# Editing a nanobody against an archaeal PadR family regulator

Target sequence: MLSDDCDIGDDLRRRLYRAFLDVFLLRLIDEEPRWGYRLMEILRDRYGLRVGPPVLYPLLSSLERRGMVEGFDVHVGGRRRKVYQLTSRGRAYMRRFREVVREALDL

Starting nanobody: DVQLVESGGGLVQPGGSLRLSCAASESTFSRYIMAWYRQGPGEQRELVAVIVNKDETDYADSVKGRFTISRDNAKNMVYLLMSNLRPEDTAVYYCNRLKEGPWGQGTQVTVSS

Predicted starting complex, target first:
Amino acid sequence: MLSDDCDIGDDLRRRLYRAFLDVFLLRLIDEEPRWGYRLMEILRDRYGLRVGPPVLYPLLSSLERRGMVEGFDVHVGGRRRKVYQLTSRGRAYMRRFREVVREALDL
Amino acid sequence: DVQLVESGGGLVQPGGSLRLSCAASESTFSRYIMAWYRQGPGEQRELVAVIVNKDETDYADSVKGRFTISRDNAKNMVYLLMSNLRPEDTAVYYCNRLKEGPWGQGTQVTVSS
Repeated sequence: MLSDDCDIGDDLRRRLYRAFLDVFLLRLIDEEPRWGYRLMEILRDRYGLRVGPPVLYPLLSSLERRGMVEGFDVHVGGRRRKVYQLTSRGRAYMRRFREVVREALDL
Repeated sequence: DVQLVESGGGLVQPGGSLRLSCAASESTFSRYIMAWYRQGPGEQRELVAVIVNKDETDYADSVKGRFTISRDNAKNMVYLLMSNLRPEDTAVYYCNRLKEGPWGQGTQVTVSS
């Protein structure tokens, strides 16, 4: 008897998040500027995604090269950490994604 | 364009306290990562404290435990509360968005007996 352990909504949600991980990263950064390591925690806690540094940081670098986010190397206390802030281009990309999904699903 | 005006500096004895203020002119202030920097004579400007959002801050090891960065987004203000000041803290202090430039005039802090 499977009740809450096999949630179809959770499966669909995880598949969506994996397919569009870059968009969901942009959503998190759009809420507020964030440290890179914080993004991993939020992905795990909010979306159930275990995304480590070898996947996350190349993706963030790609978003930065494409002008969707600005990354800042912050060297404080002998530690180098990167923080991310959304650009106007990144906000526009997210609006376009929303339009594309709406069209695809006849919403 | 954001205009940033630093104030609150002065001459203080070792062990003393000062509160620096940074006033911003732009109403979208809360969207920016803000920071305090300092530059001593003949030195490079160094990052002292950063406030990523209302709740997330970080500090240079040399000031950790003595300095506190905060922000009031309703007033478009960023603050640096400096406690237990040392002669090594003598510098011109600047606030800015984490993105470089343009810089304001800064506010001088001098710690000497």

The target is a PadR family transcriptional regulator from unclassified Candidatus Bathyarchaeota, possibly just one domain of it. The site combines a loop, Glu32 to Trp35, with a strand surface that offers nonpolar Phe72, Val74, Val76 and Val83 alongside polar Glu70 and Gln85. Helices supply Glu31, Arg38 and Arg91.

The nanobody starts with CDR1 and CDR2 against that loop and CDR3 against the target's Phe72. Numbering is sequential along each chain and follows no antibody scheme. All structures and binding changes here are computed, and none has been checked by measurement.

Each trial edits the parent sequence, meaning the best design so far.

## 1. Ile33 to Tyr, Asp58 to Tyr

With Ile33 to Tyr in CDR1 and Asp58 to Tyr in CDR2, predicted binding is looser than for the parent sequence. Ile33 rests on the target's Pro33 and Val83, while Asp58 meets its Val76 and forms a salt bridge with its Arg79. The variant cannot be placed reliably, but two aromatic rings may be too bulky here.

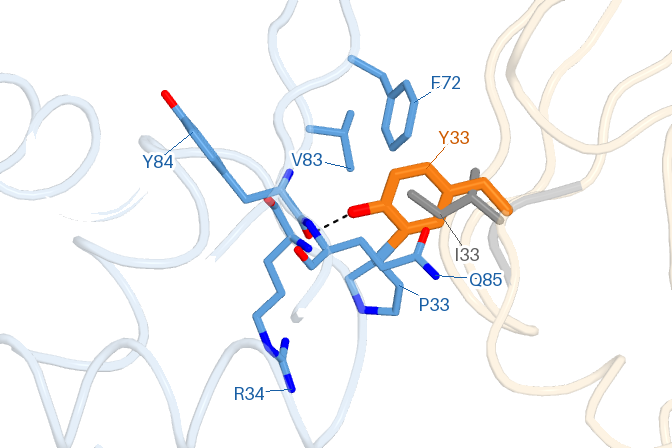
Ile33 to Tyr near the target's Pro33, Val83 and Gln85, with the old side chain gray, the new one orange and target residues blue. The close-ups each come from a single predicted structure, whose polar contacts are dashed; the text follows the consensus of the predictions, so the two can differ.

## 2. Asp58 to Ile, Leu98 to Asn

Asp58 to Ile with Leu98 to Asn weakens predicted affinity. In the parent sequence, CDR3's Leu98 lies against the target's Phe72 and Val74. The new arrangement is uncertain, though a polar amide seems a poor match for that oily patch, and isoleucine cannot keep the salt bridge to the target's Arg79.

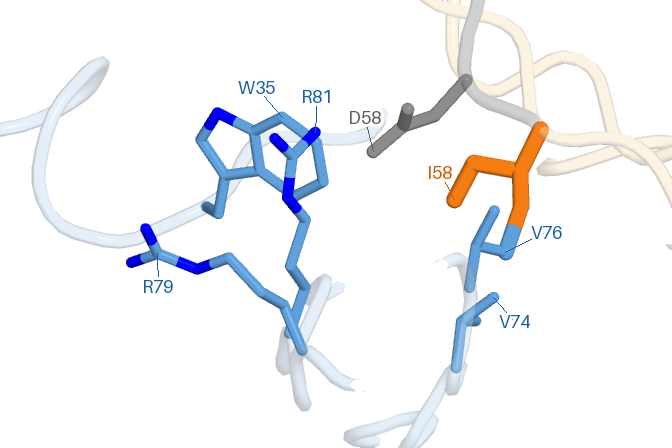
Asp58 to Ile beside the target's Val76 and Arg79.

## 3. Ile33 to Ala, Asp58 to Gly

Ile33 to Ala and Asp58 to Gly are together predicted to stabilize binding. Ala33 gives up isoleucine's nonpolar contacts but keeps the backbone hydrogen bond to the target's Gln85. Gly58 loses the salt bridge and only grazes the target's Val76.

Elsewhere, the binder's Leu98 gains the target's Val83, while its Leu47 leaves Val76 and its Lys99 loses a salt bridge to Glu70. With so much lost, the benefit may come from smaller residues letting the nanobody settle differently. Both edits join the parent sequence.

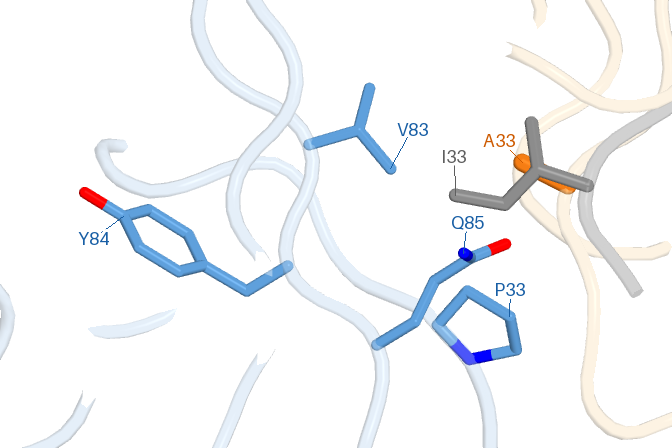
Ile33 to Ala near the target's Pro33, Val83 and Gln85.

## 4. Thr28 to Asp, Val52 to Pro

When Thr28 to Asp and Val52 to Pro are introduced, predicted binding declines sharply. Thr28, in CDR1, has no lasting contact, whereas CDR2's Val52 nestles among the target's Pro33, Arg34, Trp35 and Val83. No dependable structure emerges, so the contacts cannot say which edit is responsible.

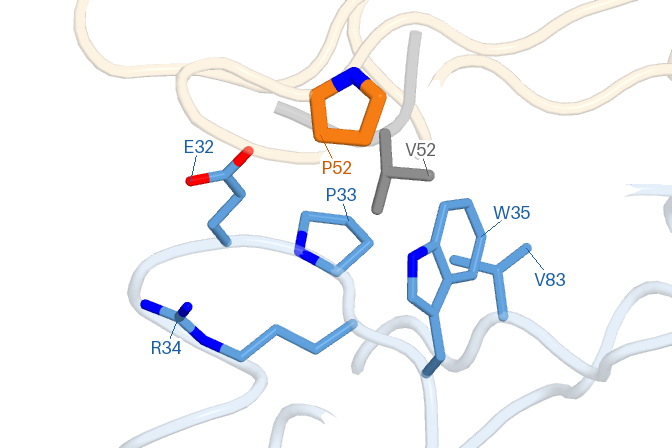
Val52 to Pro among the target's Pro33, Arg34, Trp35 and Val83.

## 5. Arg31 to Asn, Leu98 to Tyr

For Arg31 to Asn with Leu98 to Tyr, the model expects binding to fall steeply. Removing CDR1's Arg31 should relieve repulsion from the target's Arg91, although the two also touch. Tyrosine may fit poorly where Leu98 meets the target's Phe72, Val74 and Val83, but the complex is too uncertain to tell.

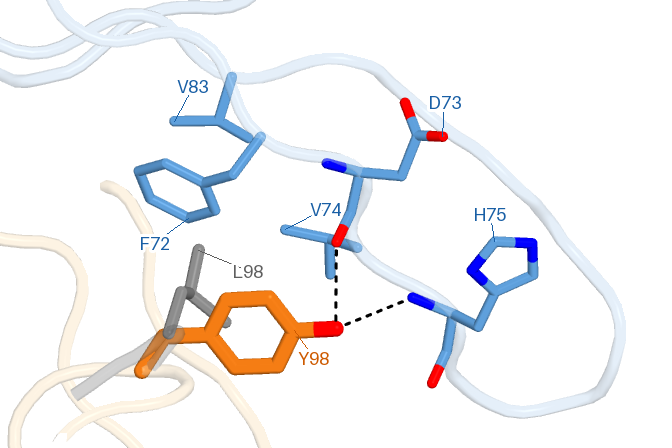
Leu98 to Tyr facing the target's Phe72, Val74 and Val83.

## 6. Val50 to Pro, Leu98 to Pro

The variant with Val50 to Pro and Leu98 to Pro is predicted to bind more loosely than the parent sequence. In CDR2, position 50 trades the target's Trp35 for its Val74 and Val76. Pro98 merely brushes the target's Phe72 and Val74, and the binder's Tyr32 leaves Gln85. Proline probably lacks leucine's reach across the nonpolar patch.

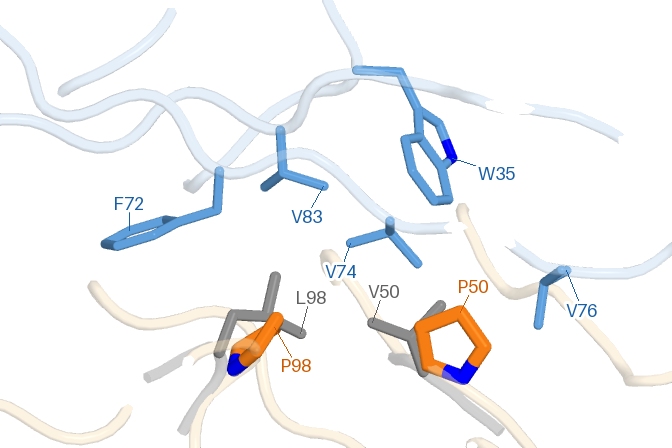
Leu98 to Pro and Val50 to Pro, with the target's Trp35, Phe72, Val74 and Val76.

## 7. Ser30 to Arg, Glu56 to Val

Ser30 to Arg with Glu56 to Val greatly weakens predicted affinity. CDR1's Ser30 only skims the target's Pro33, but CDR2's Glu56 lies along its Trp35 and forms a salt bridge with its Arg38. The variant has no trustworthy placement. Valine cannot pair with arginine, which is a plausible cost.

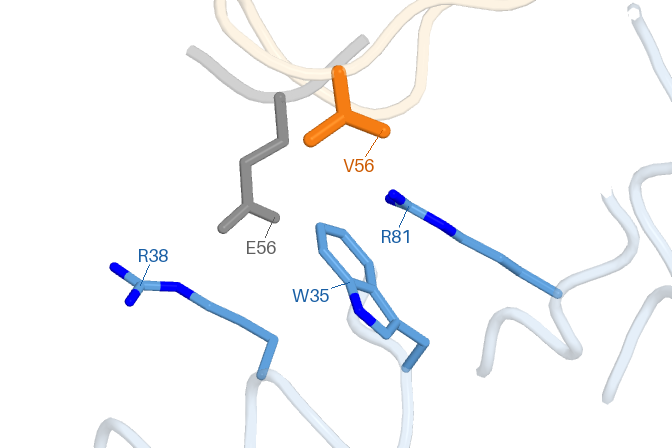
Glu56 to Val beside the target's Trp35 and Arg38.

## 8. Val52 to Ile, Glu56 to Gly

Val52 to Ile plus Glu56 to Gly is computed to be strongly destabilizing for binding. Isoleucine adds a carbon where valine already meets the target's loop, and glycine removes the acid that pairs with its Arg38. Either could matter, and the modelled complex is too doubtful to separate them.

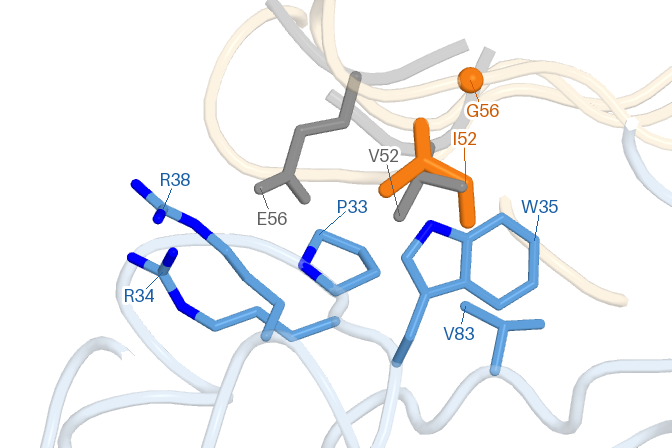
Val52 to Ile and Glu56 to Gly near the target's Pro33, Trp35 and Arg38.

## 9. Ser30 to Asn, Ala33 to Arg

Once Ser30 to Asn and Ala33 to Arg enter the parent sequence, predicted binding drops a long way. Ser30 is peripheral, while Ala33 sits close enough to the target's Gln85 to bond through its backbone. A long, charged arginine may crowd that approach, though no reliable structure shows it.

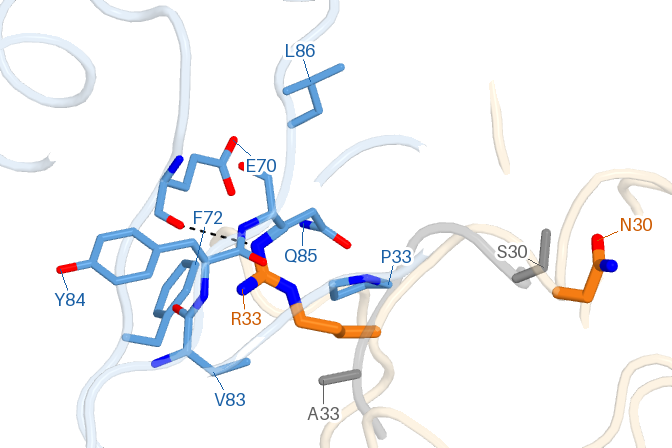
Ala33 to Arg and Ser30 to Asn near the target's Pro33, Val83 and Gln85.

## 10. Tyr32 to Phe, Glu56 to Pro

The model expects Tyr32 to Phe with Glu56 to Pro to lower binding substantially. CDR1's Tyr32, which leans on the target's Gln85, loses only a hydroxyl. Proline removes the charge facing the target's Arg38 and constrains the CDR2 backbone. That looks like the larger disruption, but the variant's position is unresolved.

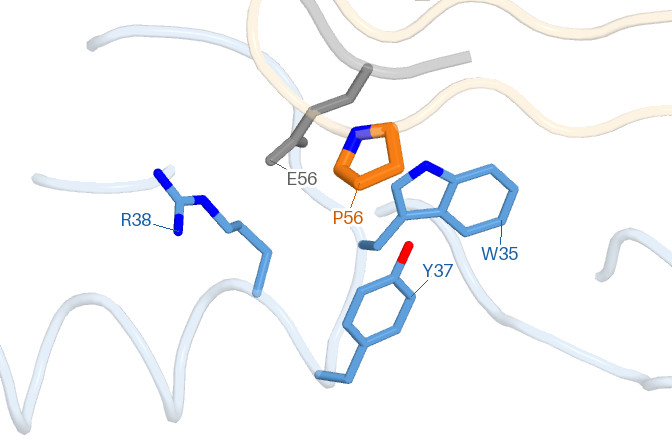
Glu56 to Pro next to the target's Trp35 and Arg38.

## 11. Val52 to Leu, Gly58 to Tyr

With Val52 to Leu and Gly58 to Tyr, predicted binding is far looser. Tyr58 reaches the target's Trp35 and Val76, and the binder's Ala33 gains Pro33, but Leu52 loses the target's Pro33 and Arg34.

Neighbors suffer too: the binder's Val50 leaves Trp35, its Asn53 loses a hydrogen bond to the Pro33 backbone, and its Glu56 lies less snugly against Arg38. The extra bulk seems to lever CDR2 out of place.

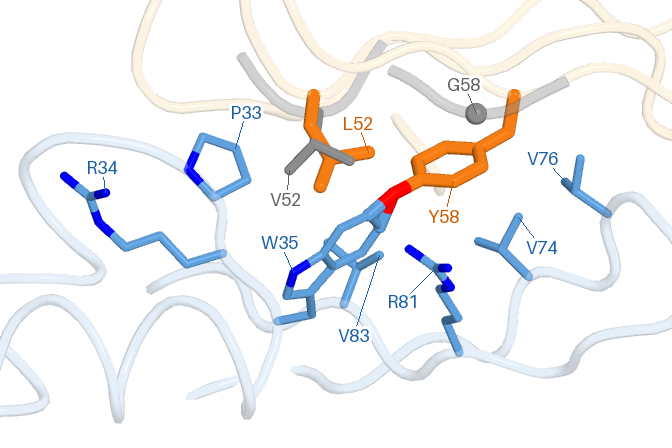
Val52 to Leu and Gly58 to Tyr around the target's Pro33, Trp35, Val76 and Val83.

## 12. Tyr32 to Phe, Glu56 to Asp

Tyr32 to Phe with Glu56 to Asp improves predicted affinity. The shorter acid keeps the contact with the target's Trp35 and the salt bridge to its Arg38. Phe32 touches the target's Pro33 and Gln85 only lightly, and the binder's Lys99 regains its bridge to Glu70.

Trial 10 differs only at position 56, so aspartate is clearly favored over proline, though its advantage over glutamate is not isolated. Both edits are carried forward.

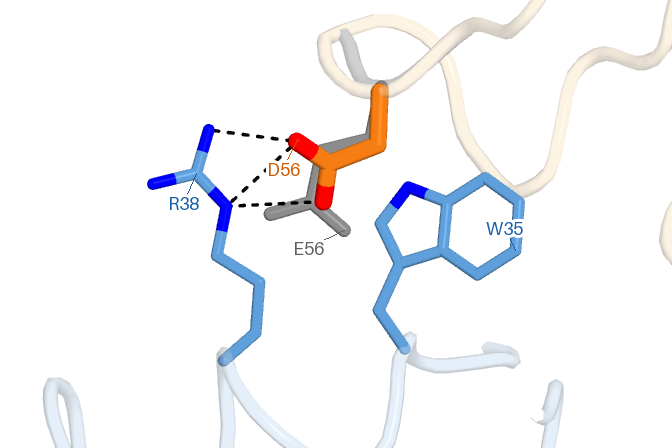
Glu56 to Asp beside the target's Trp35 and Arg38.

## 13. Asp56 to Gln, Lys99 to Arg

Asp56 to Gln and Lys99 to Arg are predicted to destabilize binding severely. In CDR3, Arg99 preserves lysine's contact with the target's Phe72 and its salt bridge to Glu70. Gln56 still touches the target's Trp35 and Arg38, but a neutral amide forms no salt bridge. That missing charge is the likelier cause.

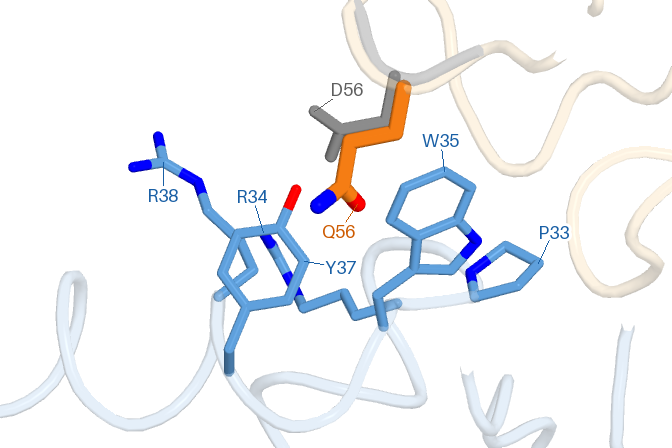
Asp56 to Gln facing the target's Trp35 and Arg38.

## 14. Thr57 to Leu, Tyr59 to Ile

When Thr57 to Leu and Tyr59 to Ile are made in CDR2, predicted binding holds about steady. Position 57 still just grazes the target's Trp35. Position 59 keeps its backbone-to-backbone hydrogen bond with the target's Gly77, which needs no particular side chain. The binder's Lys99 loses its salt bridge at little apparent cost. The parent sequence stays unchanged.

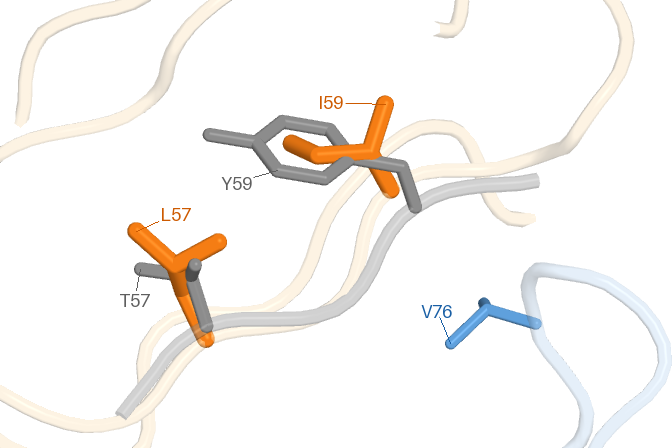
Tyr59 to Ile and Thr57 to Leu near the target's Val76.

## 15. Ser30 to Lys, Val52 to Pro

For Ser30 to Lys with Val52 to Pro, the model expects binding to rise. Lys30 lightly touches the target's Glu31, Glu32 and Pro33, and may benefit from those acids without forming a salt bridge. Compact Pro52 loses the target's Arg34 but holds its Pro33, Trp35 and Val83.

The binder's Ala33 gains Pro33 and its Leu47 gains Val74, although its Asp55 now sits near the like-charged Glu32. Proline also appeared in trial 4, with another partner edit and an earlier parent sequence, so its value may depend on context. Both edits are kept.

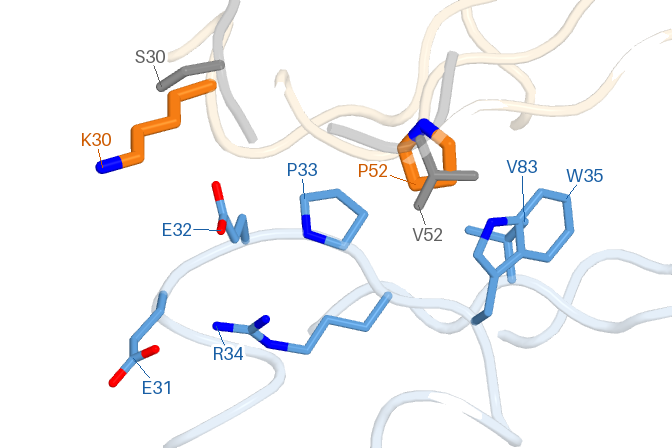
Val52 to Pro and Ser30 to Lys along the target's Glu31, Glu32, Pro33 and Trp35.

## 16. Asp56 to Glu, Lys99 to Gln

Predicted binding is much looser with Asp56 to Glu and Lys99 to Gln. Glutamate keeps the charge facing the target's Arg38 and served in earlier parent sequences, while glutamine cannot form a salt bridge with its Glu70. Yet trial 14 lost that bridge cheaply, and this complex is poorly defined, so the contacts leave the drop unexplained.

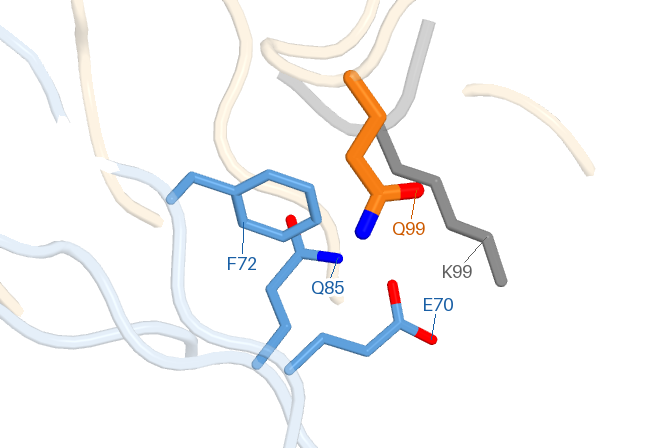
Lys99 to Gln, laid onto the earlier design's pose, near the target's Glu70 and Phe72.

## 17. Ala33 to Met, Gly58 to Leu

Ala33 to Met with Gly58 to Leu sharply weakens predicted affinity. Both side chains touch more: Met33 extends to the target's Phe72, Val83 and Gln85, and Leu58 meets its Trp35, Val76 and Arg81.

However, the binder's Tyr59 and Asp61 lose hydrogen bonds to the backbone of the target's Gly77 and Gly78, and its Leu47 leaves Val74. The larger residues probably prop the surfaces apart.

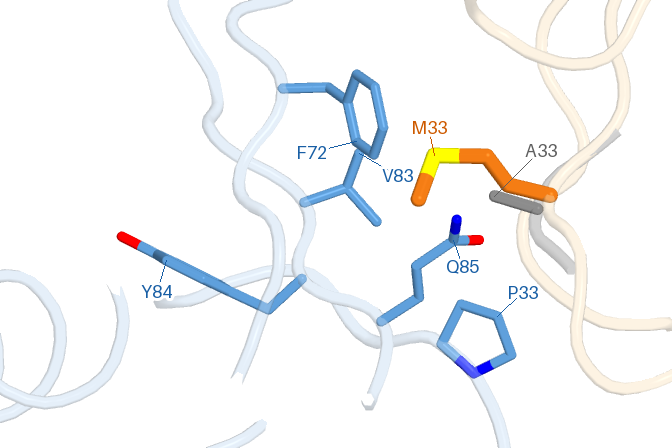
Ala33 to Met among the target's Pro33, Phe72, Val83 and Gln85.

## 18. Pro52 to Tyr, Tyr59 to Leu

Pro52 to Tyr with Tyr59 to Leu is modelled as highly destabilizing for binding, and gives no convincing arrangement. Position 59 bonds through its backbone and tolerated isoleucine. Suspicion therefore falls on Tyr52, whose ring may not fit between the target's Pro33, Trp35 and Val83.

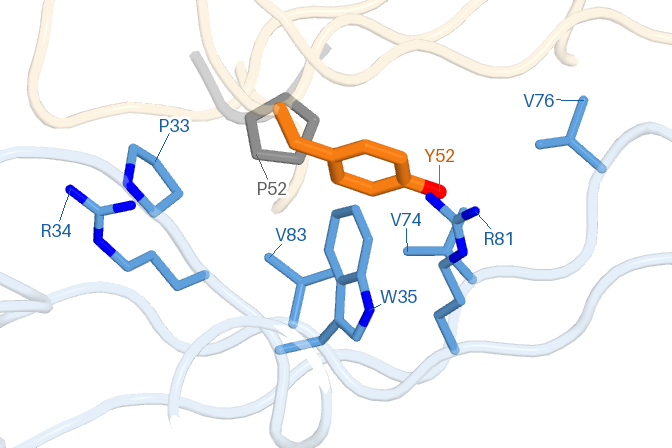
Pro52 to Tyr amid the target's Pro33, Trp35 and Val83.

## The final design

The best design comes from trial 15: DVQLVESGGGLVQPGGSLRLSCAASESTFKRFAMAWYRQGPGEQRELVAVIPNKDDTGYADSVKGRFTISRDNAKNMVYLLMSNLRPEDTAVYYCNRLKEGPWGQGTQVTVSS

It carries Ser30 to Lys, Tyr32 to Phe, Ile33 to Ala, Val52 to Pro, Glu56 to Asp and Asp58 to Gly. Its predicted binding is far better than the starting nanobody's, with moderate confidence in the modelled interface.

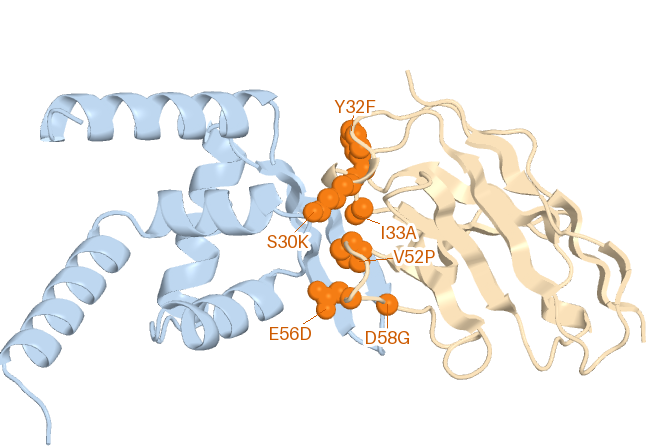
The final complex, with the target pale blue, the binder pale orange and side chains that differ from the start as orange spheres.

## What this target wants from a binder

Because edits came in pairs, preferences at single positions are inferences. The predictions favor two nonpolar anchors: a compact residue at binder position 52, proline or valine, against the target's Pro33, Trp35 and Val83, and leucine at 98 across its Phe72, Val74 and Val83. The binder's Val50 and Leu47 extend that surface.

They also favor an acid at binder position 56, aspartate in the best design, paired with the target's Arg38. Lysine at 99 complements the target's Glu70, though that bridge comes and goes. Small residues at 33 and 58 appear to allow a close approach, while binder positions 33, 53, 59 and 61 supply hydrogen bonds that involve backbone atoms.

The predictions discourage added bulk at binder positions 33, 52 and 58, even when it makes new contacts, along with neutral residues at 56 and asparagine, tyrosine or proline at 98.